# Fitting a nanobody to an ArsC family regulator

A patch of protein surface that mixes rings, polar groups and charges poses an awkward problem: a binder has to cover the nonpolar parts while replacing the hydrogen bonds that the polar parts make with water. Here the patch spans helices and loops of an ArsC family transcriptional regulator from a Clostridiales bacterium.

Target sequence: MSIQLYFHKRNFDTQKAERYFKERRIPYQAMDLKKHRLGQKEVELFIRASSARDILDLEDIKVKSHPVAYTNNTQTIIDYVLENPRLLRTPIIRNGNRVMFGFDEKALESLTTQ

Starting nanobody (VHH): QVQLQESGGGLVQAGGSLRLSCAASGFPVSRYTNGWYRQAPGKEREFVAWIFRSGDTAYADSVKGRFTISRDNAKNTVYLQMNSLKPEDTAVYYCARLETYFGGDKIYWGQGTQVTVSS

Co-folded model of the target and the binder:
């Protein structure tokens, strides 16, 4: 089991996810996107778990106003996310090839039991 | 020095056409995402069109099918062809260049050019 928690801010769902892991003594890597440089394959994995546009934090006014919010071109979205990961909806929780977004206790239970 | 200079604004009757130009200096337009925004009196500046580095384009719903963004890399200029103009298109139009940094974005703005559509 190799849990990675991706975030660029500690929003409510990120805080809930961290609390979930700590209370249950589940080891995880904190992937602070201010320090961790995303790769093409990581972003492709996030997209496969959802969709290219759905990985974007479209509720944030700075993201909604960004040019990326107005294209369906997957590679254009990837290119901008690689350059500015603050465009991503977070937290992103990964175990191997399995990925989920936000906080959902049942989804986290499923993700962590393999 | 990044500079963006708009031209081509003016007064036009509803149903008419205008072509806006944005002459860029200090950077090649082909390497950045460039676009157009507009601001009517008393309103927030709003998105009109983008042309991405790849050449892909995007438009606000209110202008789709009427406006076309393009660029001429040799002249280092971005264009906005505006057809079937309506009074609600009246605004100051701003050329924009997006610069994306790790962890952030910045938009460089031009001075703006007035477009007025009379009914």
């Amino acid at each position: 089991m190799s849990i990675q928690l991706y975030f660029h801010k500690r929003n409510f769902d990120t805080q809930k996810a961290e609390r979930y892991f700590k209370e249950r003594r589940i080891p995880y890597q904190a992937m602070d996107l201010k320090k961790h440089r995303l790769g093409q394959k990581e972003v492709e994995l996030f997209i496969r778990a959802s969709s290219a546009r759905d990985i974007l934090d479209l509720e944030d006014i700075k993201v909604k106003s960004h040019p990326v919010a107005y294209t369906n071109n997957t590679q254009t979205i990837i290119d901008y996310v690689l350059e500015n990961p603050r465009l991503l909806r977070t937290p992103i929780i990964r175990n191997g090839n399995r990925v989920m977004f936000g906080f959902d206790e049942k989804a986290l239970e499923s993700l962590t039991t393999q | 020095q990044v500079q963006l200079q708009e031209s081509g604004g003016g007064l036009v009757q509803a149903g008419g056409s205008l072509r806006l130009s944005c002459a860029a200096s200090g950077f090649p337009v082909s390497r950045y995402t460039n676009g157009w925004y507009r601001q009517a009196p008393g309103k927030e500046r709003e998105f009109v069109a983008w042309i991405f580095r790849s050449g892909d384009t995007a438009y606000a719903d209110s202008v789709k099918g009427r406006f076309t963004i393009s660029r001429d890399n040799a002249k280092n200029t971005v264009y906005l062809q505006m057809n079937s103009l309506k009074p609600e298109d009246t605004a100051v139009y701003y050329c924009a260049r997006l610069e994306t940094y790790f962890g952030g974005d910045k938009i460089y703005w031009g001075q703006g050019t007035q477009v007025t559509v009379s009914s």

All structures and binding changes here are computer predictions, not laboratory observations. Residues are numbered sequentially along each chain, without an antibody numbering scheme. Every mutation is in the nanobody, whose binding loops are CDR1, CDR2 and CDR3. Each mutant is made from the best design so far and compared with it, and its mutations carry forward only where stated.

## 1. What does F52D/Y101F do to the starting design?

This mutant is expected to be a much weaker binder. In CDR2, F52 originally lies against the target's P67, T71, T76 and Y80, while Y101 in CDR3 only grazes target E83 and N84. The mutant cannot be placed reliably on the target. Putting a charge where a ring was sheltered is a plausible cause, though the two mutations are not separated.

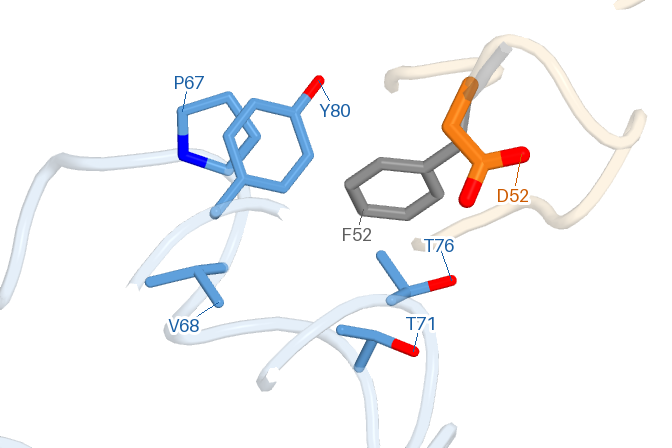
F52D near target P67, T71, T76 and Y80, with the designs superimposed, the old side chain gray, the new one orange and target residues blue. Throughout, dashed lines are the polar contacts of just the one model drawn; the discussion ignores those that don't recur across predictions.

## 2. How does F52L fare?

It too is expected to bind much more weakly, and its position on the target is uncertain. Leucine keeps the site nonpolar, so hydrophobicity alone seems insufficient. Its shorter, branched side chain probably cannot match the ring's broad contact with target P67, T71, T76 and Y80.

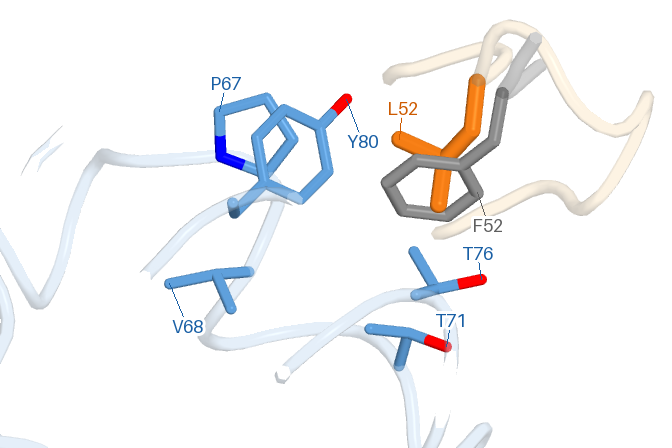
F52L beside target P67, V68, T71, T76 and Y80.

## 3. What follows from F52T/T100Y?

A much weaker binder is expected, with no dependable model of the complex. Threonine removes the ring at 52, while tyrosine adds bulk in CDR3 where T100 rests against target Y80 and E83. Either could hurt, although the previous mutant suggests that losing the ring is enough.

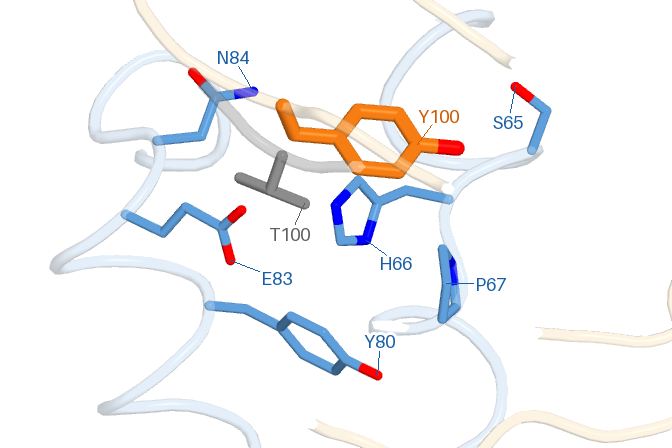
T100Y with target H66, Y80, E83 and N84.

## 4. What difference does F52Y make?

The mutant is expected to be a stronger binder and becomes the best design so far. Tyrosine preserves the contacts with target P67, T71, T76 and Y80 and adds a hydrogen bond to the backbone of P67. Proline offers a carbonyl acceptor, so the gain plausibly comes from supplying a donor while keeping the ring.

Other contacts shift too. The binder's D56 moves its hydrogen bond from target T71 to N73, and its G103 gains a backbone bond with target E83. Binder T100 and G104 lose their respective links to target Y80 and N84.

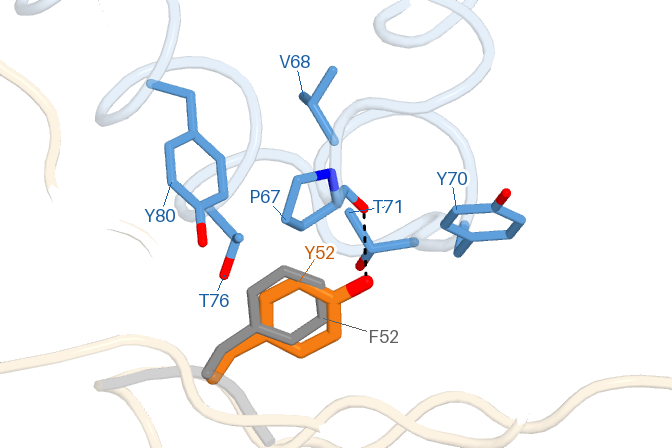
F52Y among target P67, Y70, T71, T76 and Y80.

## 5. How does G103Y/D105L affect the design?

Binding is expected to be much weaker. Before these CDR3 mutations, the backbone of G103 hydrogen-bonds to target E83 and R86, and D105 to target H66 and N84. Afterwards no reliable arrangement emerges. Leucine cannot replace aspartate's polar bonds, and tyrosine may constrain a loop that glycine leaves flexible, but their separate effects are unknown.

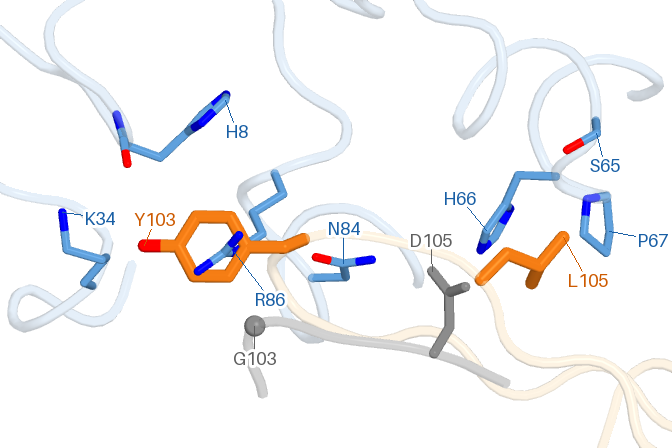
G103Y/D105L near target H8, K34, H66, N84 and R86, with the designs superimposed.

## 6. What happens with S54R/L98F?

This pair is expected to give a much stronger binder, and both mutations carry forward. In CDR2, S54 hardly reaches target T76, whereas R54 lies along target Q75 and forms a salt bridge with D79. In CDR3, F98 retains leucine's contacts with target H66 and P67 but loses Y80. The binder's D56 now bonds to target T76 instead of N73, while CDR3 gives up links to target R37 and E83. The new charge pair is an attractive explanation, though neither mutation is tested alone.

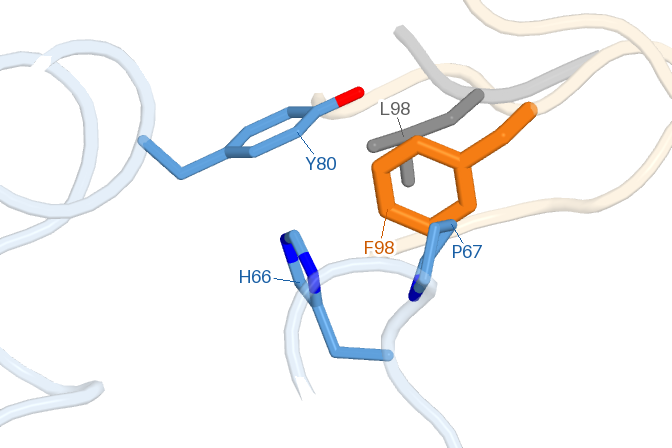
L98F beside target H66, P67 and Y80.

## 7. Where does R53I/F98N leave the design?

It is expected to bind about as well as before, so the best design so far stays. Isoleucine at 53 in CDR2 loses the salt bridge to target E83, and N98 touches target P67 but no longer H66. Meanwhile, binder T100 gains a hydrogen bond to target H66, and binder F102 gains contact with target R37 and a backbone bond with E83. These additions may offset the losses.

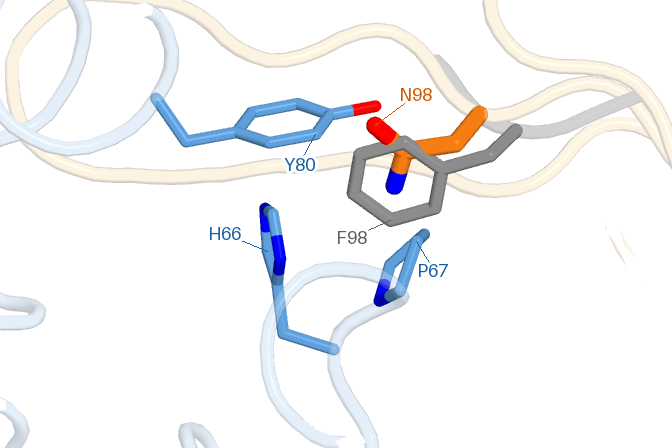
F98N with target H66, P67 and Y80.

## 8. What is the effect of R54N/F98I?

The expected result is a much weaker binder, with no trustworthy placement on the target. Asparagine lacks the length and charge with which R54 engages target Q75 and D79. Isoleucine, branched near the backbone, may also fit poorly where F98 meets target H66 and P67.

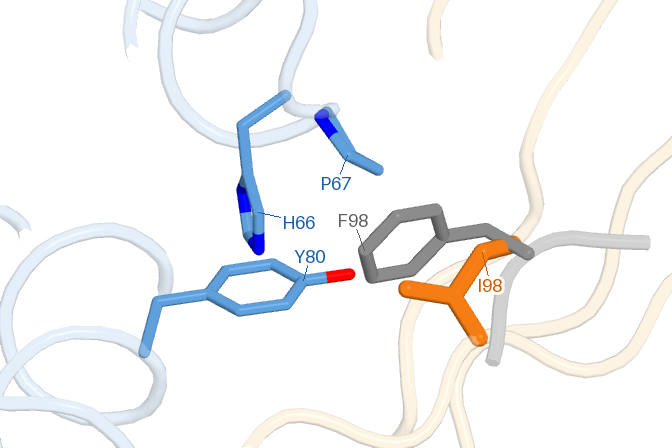
F98I next to target H66, P67 and Y80.

## 9. How does Y52S compare?

This mutant is expected to be a much weaker binder. Serine only brushes target T76 and Y80, giving up the ring's close fit and the bond to the target's P67 backbone. New contacts from binder W50 and D56 to target T71, and from binder T100 to target H66, do not compensate. A hydroxyl here apparently needs the ring to hold it within reach.

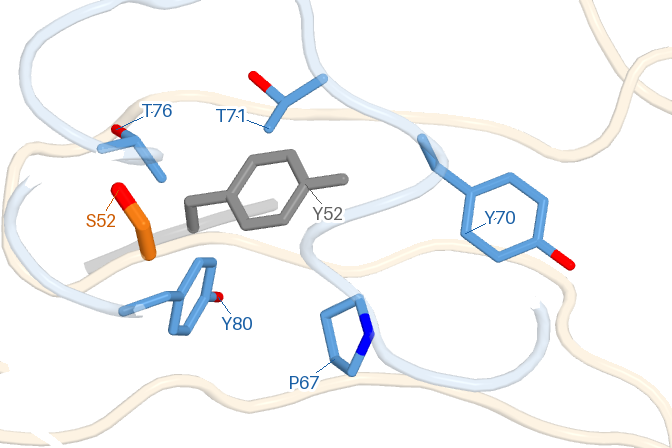
Y52S among target P67, Y70, T71, T76 and Y80.

## 10. What comes of Y52F/F98L?

Restoring these starting residues is expected to make a weaker binder. F52 loses the bond to target P67 and the contact with Y80, although L98 picks up Y80 alongside H66 and P67. Binder W50 also loses target Y70, and new hydrogen bonds elsewhere do not make up the difference. This agrees with the earlier preference for Y52 but leaves the contribution of position 98 unresolved.

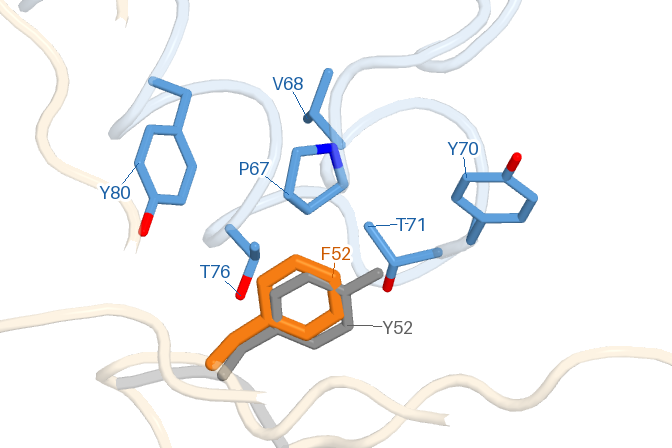
Y52F near target P67, Y70, T71, T76 and Y80.

## 11. What does R53K/D105A change?

A weaker binder is expected. Lysine maintains the salt bridge with target E83, and alanine removes what is by now only a marginal contact between D105 and target H66 and N84. The contacts do not clearly explain the decline.

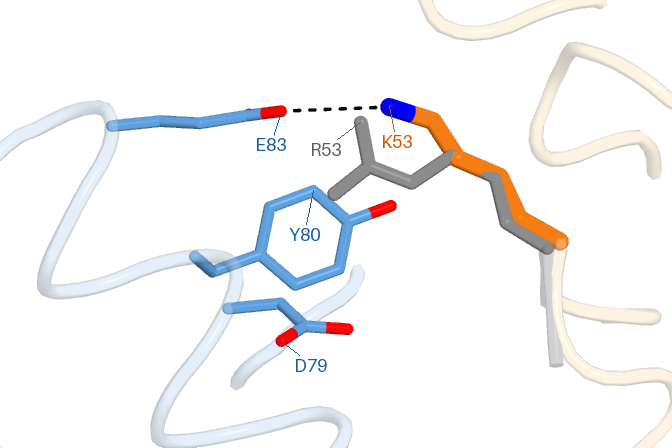
R53K beside target D79, Y80 and E83.

## 12. How does the design respond to T33N/R54L?

It is expected to become a much weaker binder, and no convincing complex is found. In CDR1, T33 touches target P67 and hydrogen-bonds to Y80, a geometry that asparagine may not reproduce. Leucine at 54 cannot form the salt bridge to target D79. Both mutants that replace R54 fare badly, though each carries a second mutation.

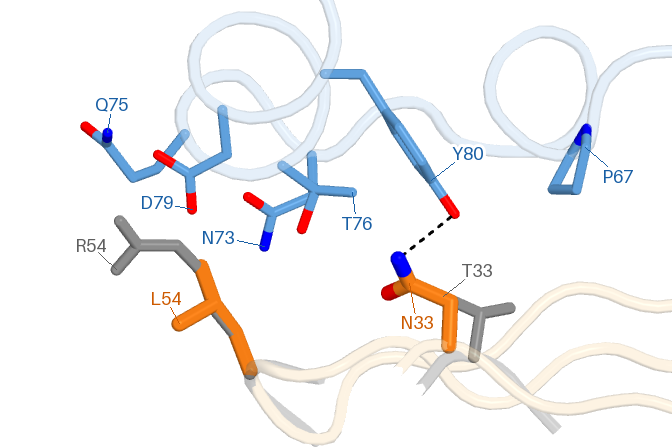
T33N/R54L with target P67, Q75, D79 and Y80.

## 13. What results from F98M/D105H?

The mutant is expected to be a weaker binder. M98 keeps target P67 and trades H66 for Y80. H105 replaces a loosely engaged aspartate, settling against target S65 and H66 and hydrogen-bonding to S65, while binder G104 gains a backbone bond to target N84. The added contacts leave the result unexplained; new polar bonds may not repay the cost of displacing water.

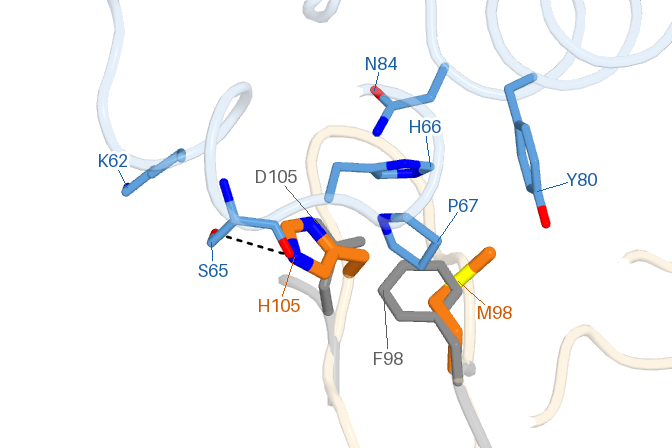
F98M/D105H near target S65, H66, P67, Y80 and N84.

## 14. How does Y52I/D56A turn out?

Much weaker binding is expected, and the bound arrangement is uncertain. Isoleucine lacks both the ring and the hydroxyl that Y52 presents to target P67. Alanine removes the CDR2 carboxylate that sits by target N73 and bonds to T76. The result fits the other losses of the ring at 52, so it says little about D56 itself.

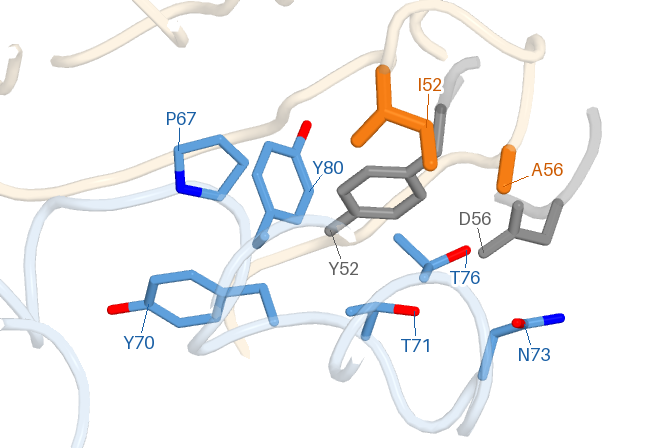
Y52I/D56A among target P67, T71, N73, T76 and Y80.

## 15. What does W50M/G103F do?

This mutant is expected to be a stronger binder and takes over as the best design so far. In CDR2, M50 keeps tryptophan's contacts with target P67 and Y70. G103 has no lasting contact at this stage, whereas F103 nestles among target H8, L33, K34, P85 and R86, with a backbone hydrogen bond to N84.

Nearby, binder T100, F102 and D105 gain contacts with target N84, R37 and H66 respectively, while binder F98 loses H66. The new ring probably suits the target's leucine, proline and long lysine and arginine stems, although W50M may contribute. Tyrosine at 103 fared badly earlier, but it brought a hydroxyl and came with D105L in a different background.

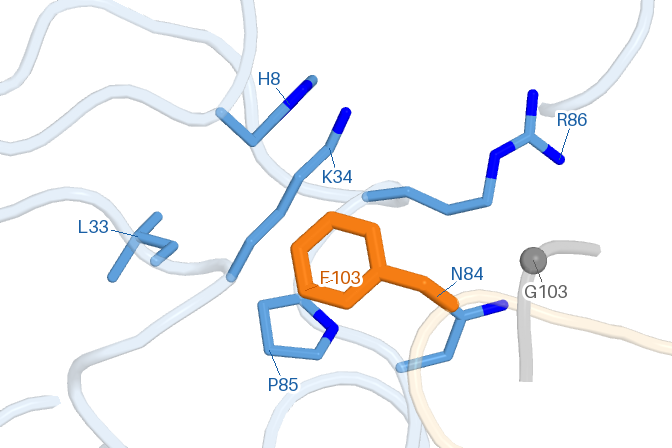
G103F with target H8, L33, K34, N84, P85 and R86, with the designs superimposed.

## 16. What is the effect of F103K?

Lysine is expected to give a weaker binder. It holds none of phenylalanine's contacts with target H8, L33, K34, N84, P85 and R86, and its positive charge may be repelled by K34 and R86. This single mutation supports a contribution from the ring at 103.

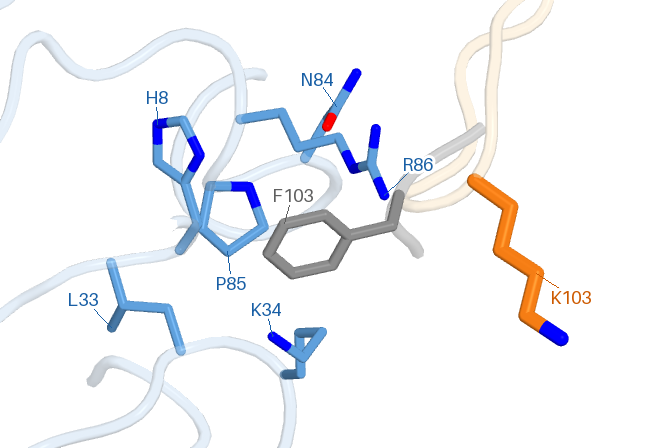
F103K near target H8, L33, K34, P85 and R86.

## 17. How does Y52F/R53L fare?

The pair is expected to make a much weaker binder. F52 still meets target P67, T71, T76 and Y80 but cannot donate the hydrogen bond, and L53 loses the salt bridge to target E83. Unlike in the mutant carrying R53I, no compensating contacts appear, which may explain the size of the drop.

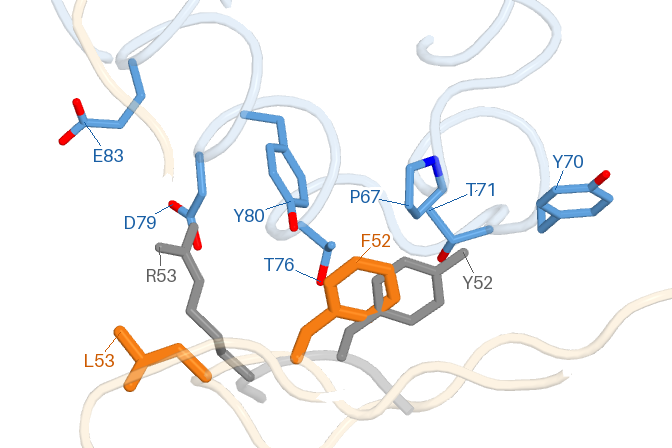
Y52F/R53L beside target P67, T71, T76, Y80 and E83.

## The resulting design

The best design overall is mutant 15, which carries W50M/F52Y/S54R/L98F/G103F relative to the start. It is expected to be a much stronger binder than the starting nanobody, and its interface is predicted with confidence.

Final sequence: QVQLQESGGGLVQAGGSLRLSCAASGFPVSRYTNGWYRQAPGKEREFVAMIYRRGDTAYADSVKGRFTISRDNAKNTVYLQMNSLKPEDTAVYYCARFETYFFGDKIYWGQGTQVTVSS

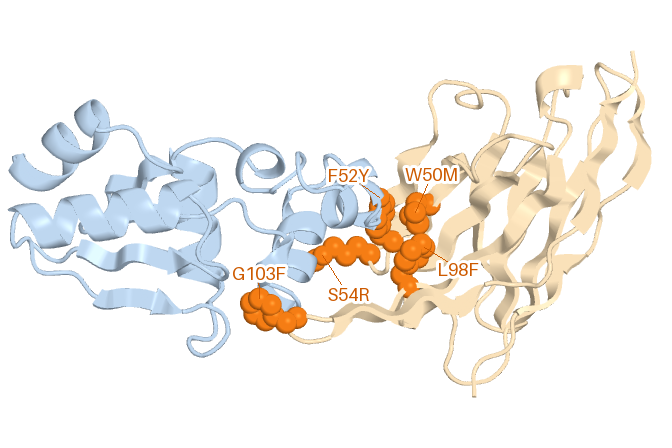
The whole final complex, with the target pale blue, the binder pale orange and side chains that differ from the start as orange spheres.

## What this target wants from a binder

The predictions most clearly favor tyrosine at binder position 52, with its ring against target P67, T71, T76 and Y80 and its hydroxyl bonded to the P67 backbone. Binder T33, F47, M50, A58 and F98 complete the cover over target P67 and Y70, though none of these is varied alone.

Along the target's acidic edge, they favor long, positive side chains: binder R54 facing target D79 and, less certainly, binder R53 facing target E83. In CDR3 they favor phenylalanine at 103, which joins F102 against the target loops around K34 and P85. The binder's D56 and D105 supply hydrogen bonds whose individual worth is unresolved.

The predictions disfavor a nonaromatic residue at 52 and lysine at 103. With less certainty, since those mutations come in pairs, they also argue against replacing R54 with a neutral residue or giving up D105.